A leucine on a loop, with several binder side chains gathered around it, marked the binding site on the target, a CREG-like beta-barrel domain-containing protein from Pseudomonadota. The binder was a helical minibinder of 64 residues. All structures and outcomes described here were computed, and none was measured.

Target sequence: MTPAERTALVELLAGSRWAALATARDEEPLASWVAIAADAEPGQFLLHLSHLALHTRYLLVNSRASLAFSEPDRDPGRDPQTLVRVSLTGRIVEIVRDSADYLAARARYLASLPHADVQFGLGDFYLMRFETESARFVPGFGRAHRLGIETLRDLLTHEQ

Starting binder: MEEELYKIFKKLFKKVSKAAAANMDDDDFKYGFRESKEYAKKEGLKPNKSSIKKWLSLIAPHLN

Predicted structure:
Amino acid sequence: MTPAERTALVELLAGSRWAALATARDEEPLASWVAIAADAEPGQFLLHLSHLALHTRYLLVNSRASLAFSEPDRDPGRDPQTLVRVSLTGRIVEIVRDSADYLAARARYLASLPHADVQFGLGDFYLMRFETESARFVPGFGRAHRLGIETLRDLLTHEQ
Amino acid sequence: MEEELYKIFKKLFKKVSKAAAANMDDDDFKYGFRESKEYAKKEGLKPNKSSIKKWLSLIAPHLN
């Protein structure tokens, strides 16, 4: 991976508050779009989801999930297959309100997404962590990098 | 009265997300109904059609 590719990955993940979420129930896939915030642990993410949402219903029976990030397609003269993008595979687990890290994670989420404060007062919303296991990073046409969580963490910490 | 409001709740919820509602059993609807009433209590509102609509406006963007 070149230094330019590392920078593109770090900037894409650090700049994103909006991602595609992939969930599945009984082999039935669902794609949805959710707000996310970077966790204190590099390469992990926070979500704030209603238990009444379909994707959350899927997660209650199968915690396996994927998050996808892409730079926006804003230049009609550019082939979208050259856009910088990354997909993360992992699990989504609840940060229980009585847990030691709930308040810190809530504060971190709200620092990134202050409009979400209203939903923290609603009883059907739960704070969750996407625990990344692996990443597939595509910095441009014809290149792909498969990263484990340890390599992803090292890249995100080194480029700080 | 409460049974009538619960029927109104289910109708309104289905209007904001048919996909979410299609995957809910009666216990799921009762959970949502209870949460809407807790919201009304916290806001000093009567639990009625209006307070249900207000609660739904806060959650509907998150239901997909």

That leucine was the target's Leu52. To one side lay its Leu54, Arg25 and Arg57, and to the other its stretch from Val118 to Phe125. Each candidate was built on, and compared with, the best design so far, called the template.

The first candidate carried p.Trp55Tyr in binder helix 4, where the tryptophan had rested on target Leu52. The modelled interaction became stronger, and this candidate became the template. Tyr55 lay against target Leu122 and Asp124 and hydrogen-bonded to the latter. Tyrosine probably suited this partly greasy, partly acidic spot by combining a ring with a well-placed hydroxyl.

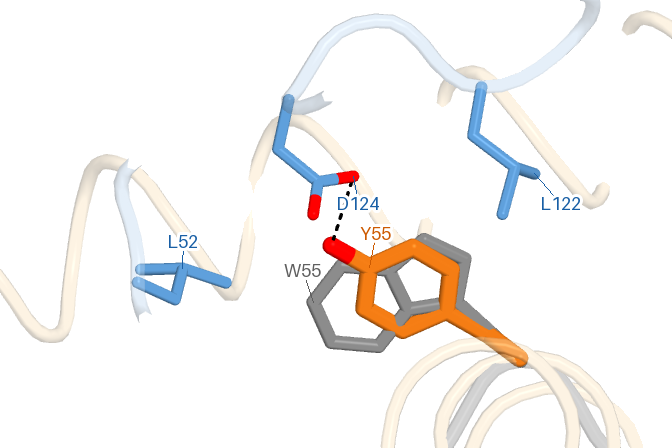
The p.Trp55Tyr mutation near target Leu52, Leu122 and Asp124, with the old side chain gray, the new one orange and target residues blue. Only one of the repeated predictions is pictured each time, with dashes for its possible hydrogen bonds; the description keeps to bonds found in a majority of the models.

Next, p.Met24Leu was paired with p.Phe29Tyr. The loop methionine had grazed target Leu52 and Arg57, while Phe29 in helix 3 had no consistent contact. Predicted binding weakened. The new residues engaged the target no more than the old, but binder Asn23 lost its backbone hydrogen bond to Arg57, suggesting a disturbance beside the loop.

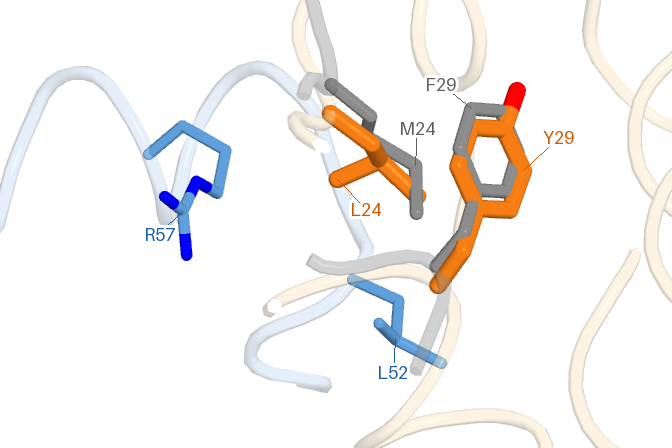
The p.Met24Leu and p.Phe29Tyr mutations, with target Leu52 and Arg57.

In helix 3, p.Tyr31Val and p.Tyr39Gln replaced rings that had touched target His51, Leu52 and Asp124, and target Leu122, respectively. The result was a weaker modelled interaction. Gln39 still met Leu122, but Val31 reached only His51, and binder Leu58 and Leu63 each lost some packing. Reduced hydrophobic coverage was a plausible cause.

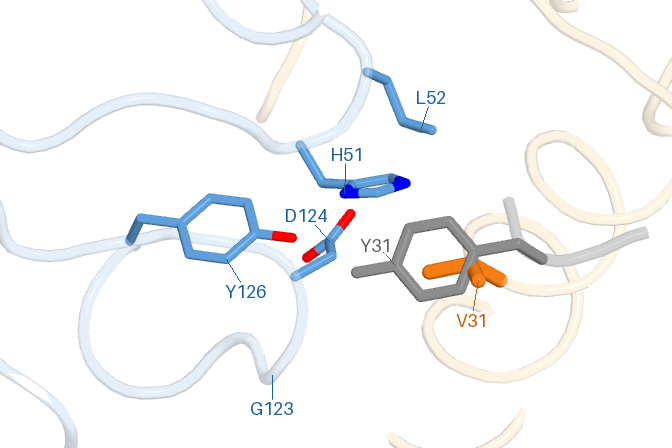
The p.Tyr31Val mutation beside target His51, Leu52 and Asp124.

The mutations p.Glu35His and p.Leu63Met altered a helix 3 glutamate lying on target Gly123 and a helix 4 leucine lying on target Leu52 and Ala53. The modelled interaction was essentially unchanged. His35 also touched Asp124, and binder Asn64 gained a backbone hydrogen bond with target Trp33. Met63 kept the leucine's contacts, as might be expected of a similarly nonpolar side chain.

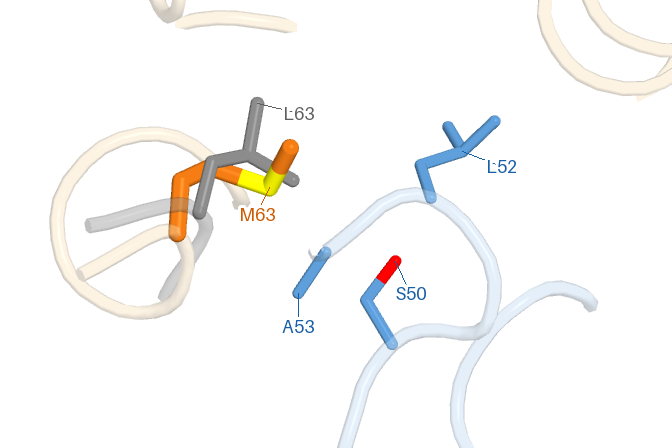
The p.Leu63Met mutation beside target Ser50, Leu52 and Ala53.

With p.Asp28Leu, helix 3 gave up an aspartate that had packed against target Arg57 and formed a salt bridge with it. Predicted binding held steady. Leu28 still leaned on the arginine, so either the salt bridge contributed little or nonpolar contact compensated for it.

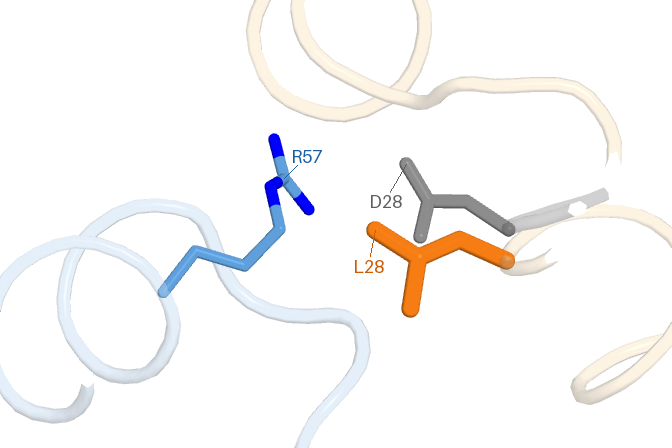
The p.Asp28Leu mutation next to target Arg57.

Another candidate combined p.Glu35Arg, opposite target Gly123, with p.Tyr55His, which replaced the tyrosine touching target Leu122 and hydrogen-bonding to Asp124. The modelled interaction became much weaker. Arg35 hydrogen-bonded to the Gly123 backbone and touched Asp124, while His55 kept the Asp124 hydrogen bond and Leu122 contact but no longer packed against Asp124. The smaller ring may have fitted less well, although the arginine could also have been responsible.

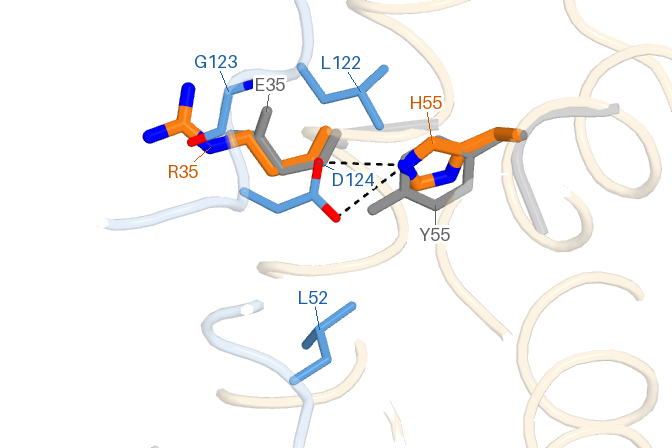
The p.Tyr55His and p.Glu35Arg mutations near target Leu122, Gly123 and Asp124.

In helix 2, p.Ala19Glu lengthened a residue that had only brushed target Leu54. This made no appreciable difference to the modelled interaction. Glu19 did pack against the leucine, but a charged side chain presumably gained little from a nonpolar partner.

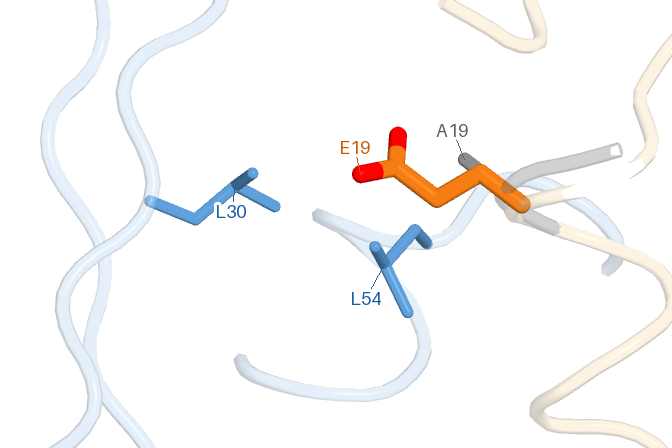
The p.Ala19Glu mutation, with target Leu30 and Leu54.

The pair p.Glu35Gln and p.His62Met changed the glutamate on target Gly123 and a helix 4 histidine resting on target Gln119 and Phe125. Predicted binding fell sharply. Both replacements kept the same partners, so the contacts did not explain the loss. The flat histidine ring may have fitted against Phe125 better than a flexible methionine did.

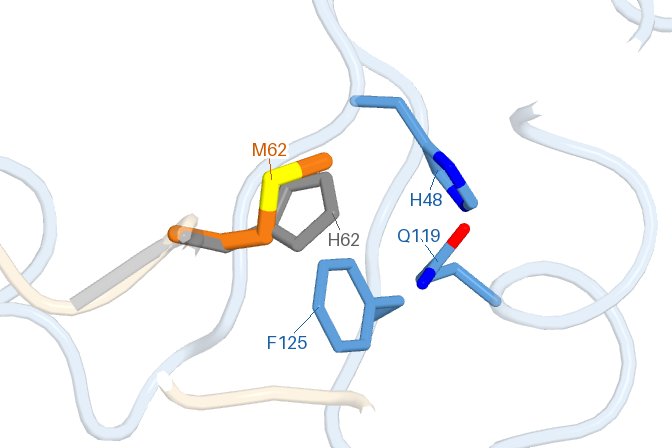
The p.His62Met mutation beside target His48, Gln119 and Phe125.

Then p.Asn23Phe was tested with p.Tyr31Ile. The helix 2 asparagine had touched target Leu54 and hydrogen-bonded to Arg25 and, through backbone, to Arg57; the tyrosine had spanned target His51, Leu52 and Asp124. A far weaker modelled interaction followed. Phe23 retained only Leu54 and Ile31 only His51, and binder Tyr55 stopped packing against Asp124. Lost polar bonds and lost ring coverage could both have contributed.

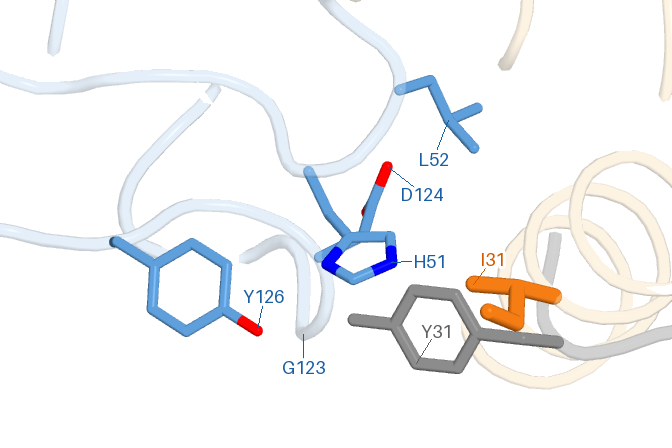
The p.Tyr31Ile mutation near target His51, Leu52 and Asp124.

The mutations p.Glu35Tyr and p.Leu63Lys replaced the residues lying on target Gly123 and on target Leu52 and Ala53, respectively. The modelled interaction was greatly weakened. No reliable binding arrangement emerged, so new contacts could not be assigned. A charge on the nonpolar patch, or a bulky ring against the glycine, may have been disruptive.

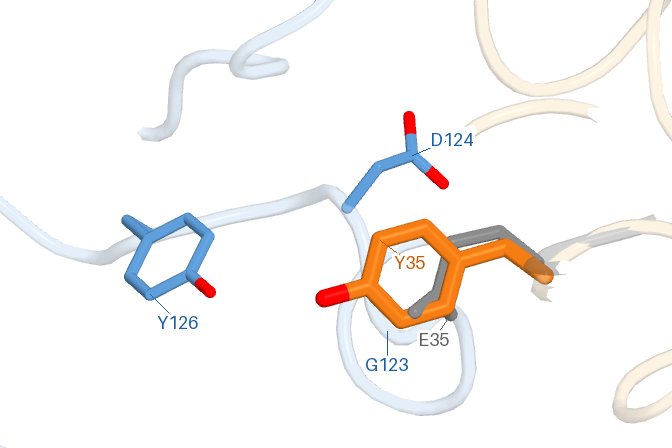
The p.Glu35Tyr variant overlaid on the earlier design's pose, with target Gly123, Asp124 and Tyr126.

Larger rings were introduced by p.Tyr39Trp, at the contact with target Leu122, and p.His62Tyr, at the contact with target Gln119 and Phe125. The modelled interaction came out weaker. Both kept their partners and Tyr62 added a hydrogen bond to Gln119, but binder Tyr55 lost its packing against Asp124. The extra bulk may have unsettled the neighbouring fit.

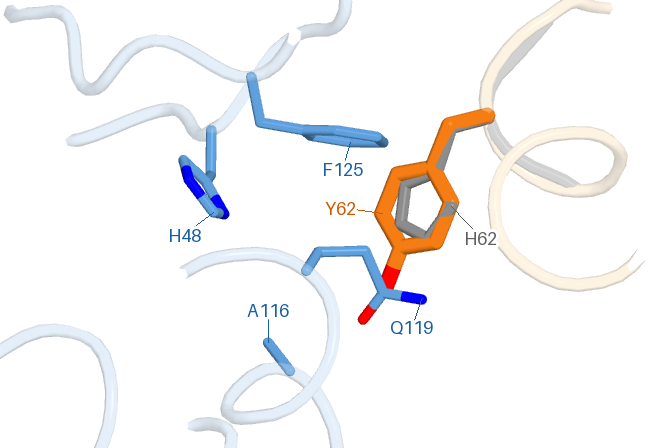
The p.His62Tyr mutation near target His48, Gln119 and Phe125.

Near the ends of the binder, p.Phe13Trp changed a helix 1 ring resting on target Leu52, and p.Asn64His changed a terminal residue that skimmed target Ser32 and Trp33. Predicted binding declined. Trp13 still met Leu52 and His64 made a backbone hydrogen bond with Trp33, so the contacts offered no clear cause.

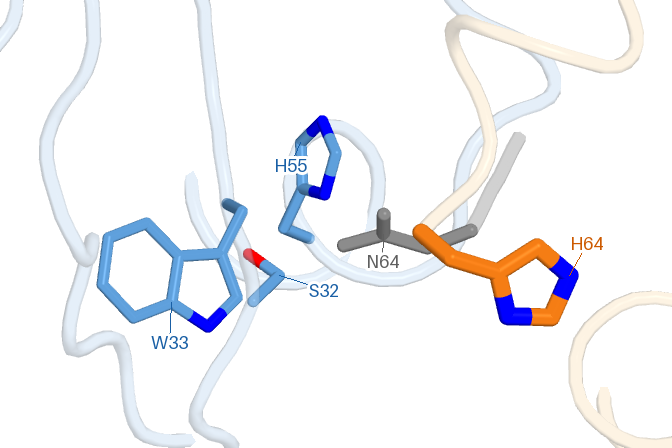
The p.Asn64His mutation beside target Ser32, Trp33 and His55.

On its own, p.Tyr31Phe removed the hydroxyl from the ring touching target His51, Leu52 and Asp124. The modelled interaction stayed about level. Phe31 lost His51 but kept Leu52 and Asp124, both of which valine and isoleucine had missed. The ring therefore appeared to matter more than the hydroxyl.

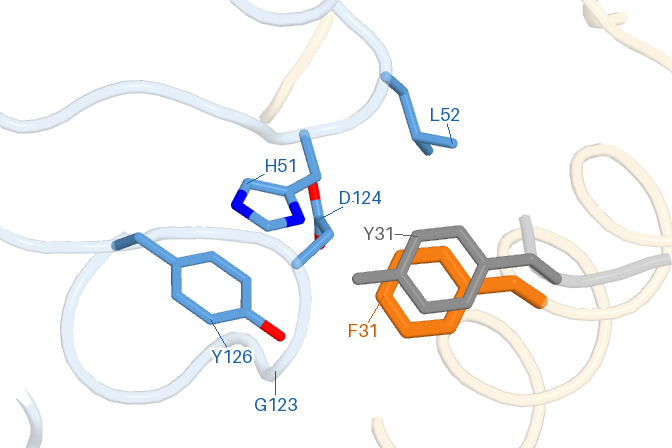
The p.Tyr31Phe mutation among target His51, Leu52 and Asp124.

A further candidate joined p.Phe13Tyr, at the ring on target Leu52, to p.Ala20Ile, at a helix 2 alanine that lightly touched target Leu52 and Leu54. It gave a weaker modelled interaction. Tyr13 exchanged packing for a hydrogen bond to the Leu52 backbone, Ile20 remained marginal, and binder Asn23 lost its hydrogen bond to target Arg25. Either enlargement may have shifted this side of the interface.

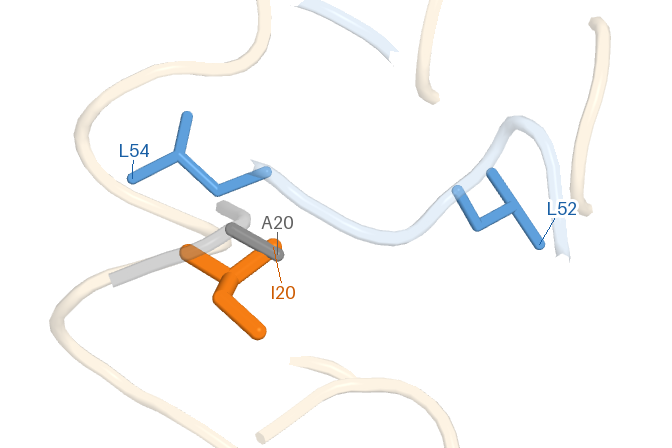
The p.Ala20Ile mutation near target Leu52 and Leu54.

The combination of p.Tyr31Leu and p.Glu35Ser shortened the residues facing target His51, Leu52 and Asp124, and target Gly123, respectively. Binding was predicted to weaken. Leu31 missed Leu52, and Ser35 hydrogen-bonded to Asp124. Binder Glu38 and His62 also gained hydrogen bonds, but Lys42 lost its bond to target Gly121, and Leu58 lost its hold on target Gln119 and Leu122. The new polar contacts apparently did not offset these losses.

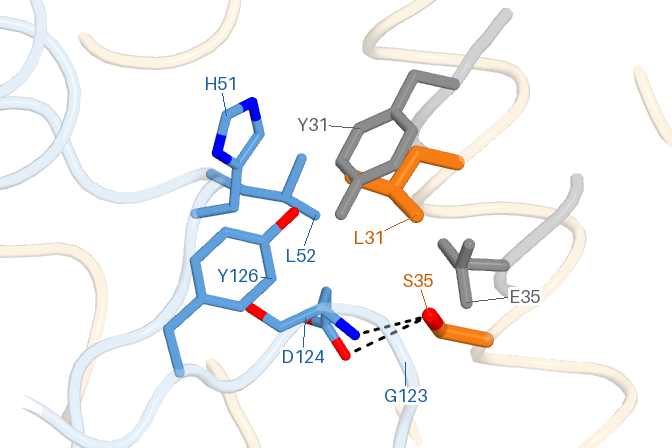
The p.Tyr31Leu and p.Glu35Ser mutations near target Leu52, Gly123 and Asp124.

The mutation p.Asp28Glu extended the acid that had packed and paired with target Arg57. The modelled interaction was neither stronger nor weaker. Glu28 kept the salt bridge without the packing. Together with the leucine result, this suggested a tolerant position.

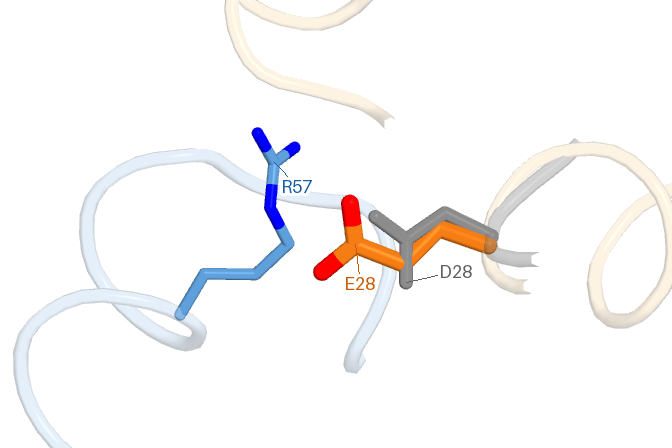
The p.Asp28Glu mutation opposite target Arg57.

Next, p.Ala19Glu, at the alanine just reaching target Leu54, was combined with p.Leu63Ile, at the leucine on target Leu52 and Ala53. Little changed in the modelled interaction. Glu19 again met Leu54, and Ile63 preserved the leucine's contacts. Position 63 seemed to accept nonpolar side chains of differing shape.

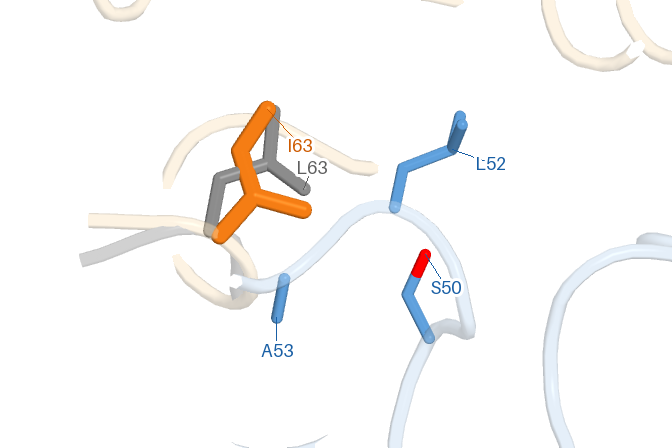
The p.Leu63Ile mutation beside target Ser50, Leu52 and Ala53.

The mutations p.Asn23Asp and p.Glu35Gln altered the asparagine contacting target Arg25, Leu54 and Arg57 and the glutamate on target Gly123. The modelled interaction grew stronger, and the candidate became the template, carrying both mutations alongside Tyr55. Asp23 formed salt bridges with Arg25 and Arg57 while keeping the Leu54 contact and backbone hydrogen bond. Gln35 stayed on Gly123.

Charge complementarity was the likely explanation, since aspartate added a negative charge with almost no change in shape. Removing an acid near target Asp124 may also have helped, and neither mutation was tested alone. The presence of Gln35 here also pointed to Met62 as the likelier cause of the earlier steep loss.

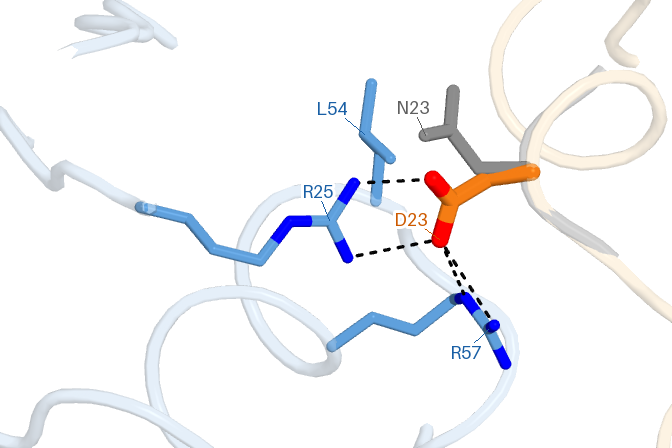
The p.Asn23Asp mutation with target Arg25, Leu54 and Arg57.

On this template, p.Asp23Tyr replaced the aspartate that bridged target Arg25 and Arg57 and touched Leu54. The modelled interaction weakened drastically. Tyr23 packed against Arg25 and Leu54, hydrogen-bonded to target Glu28 and kept the backbone bond to Arg57, but both salt bridges were gone. As the phenylalanine candidate had hinted, this site seemed to prefer a small polar residue to a ring.

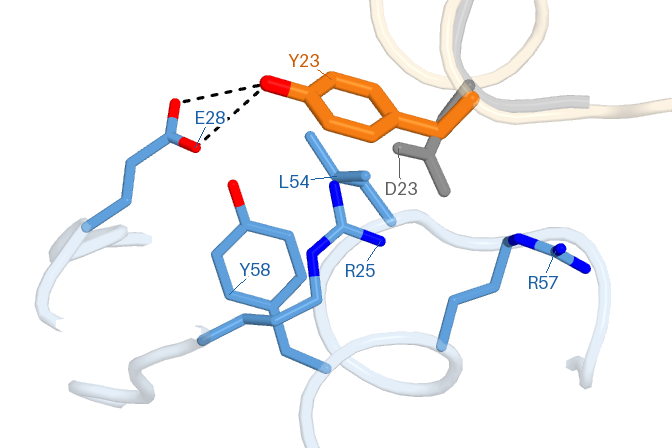
The p.Asp23Tyr mutation near target Arg25, Glu28, Leu54 and Arg57.

The best design overall carried p.Asn23Asp, p.Glu35Gln and p.Trp55Tyr. Its modelled interaction was far stronger than that of the starting binder, and its interface was predicted with confidence.

Final binder: MEEELYKIFKKLFKKVSKAAAADMDDDDFKYGFRQSKEYAKKEGLKPNKSSIKKYLSLIAPHLN

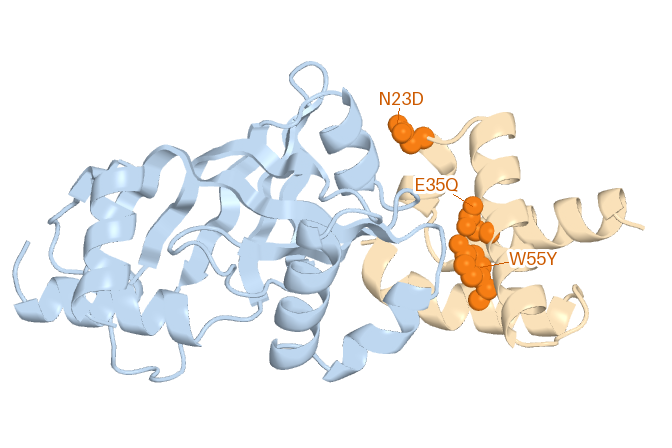
The whole final complex, with the target pale blue, the binder pale orange and side chains that differ from the start as orange spheres.

For this target, the predictions favored a small acid at binder position 23, facing target Arg25 and Arg57, and tyrosine at 55, packing against target Leu122 and hydrogen-bonding to Asp124. Around target Leu52, they favored Phe13, tyrosine or phenylalanine at 31, and leucine, methionine or isoleucine at 63. Along the target's Val118 to Phe125 stretch, the best design used Gln35 and kept Tyr39, Leu58, Ile59 and His62 for packing, with Lys42 bonding to the Gly121 backbone. Binder positions 19 and 28 tolerated the changes tried.

The clearest thing to avoid was a bulky ring at 23. Aliphatic residues at 31, lysine at 63, histidine at 55 and replacements for Phe13, Tyr39 or His62 also accompanied weaker predicted binding, though always alongside another mutation. Added hydrogen bonds did not reliably help, and the predictions favored matching the target's charges while preserving the packing already in place.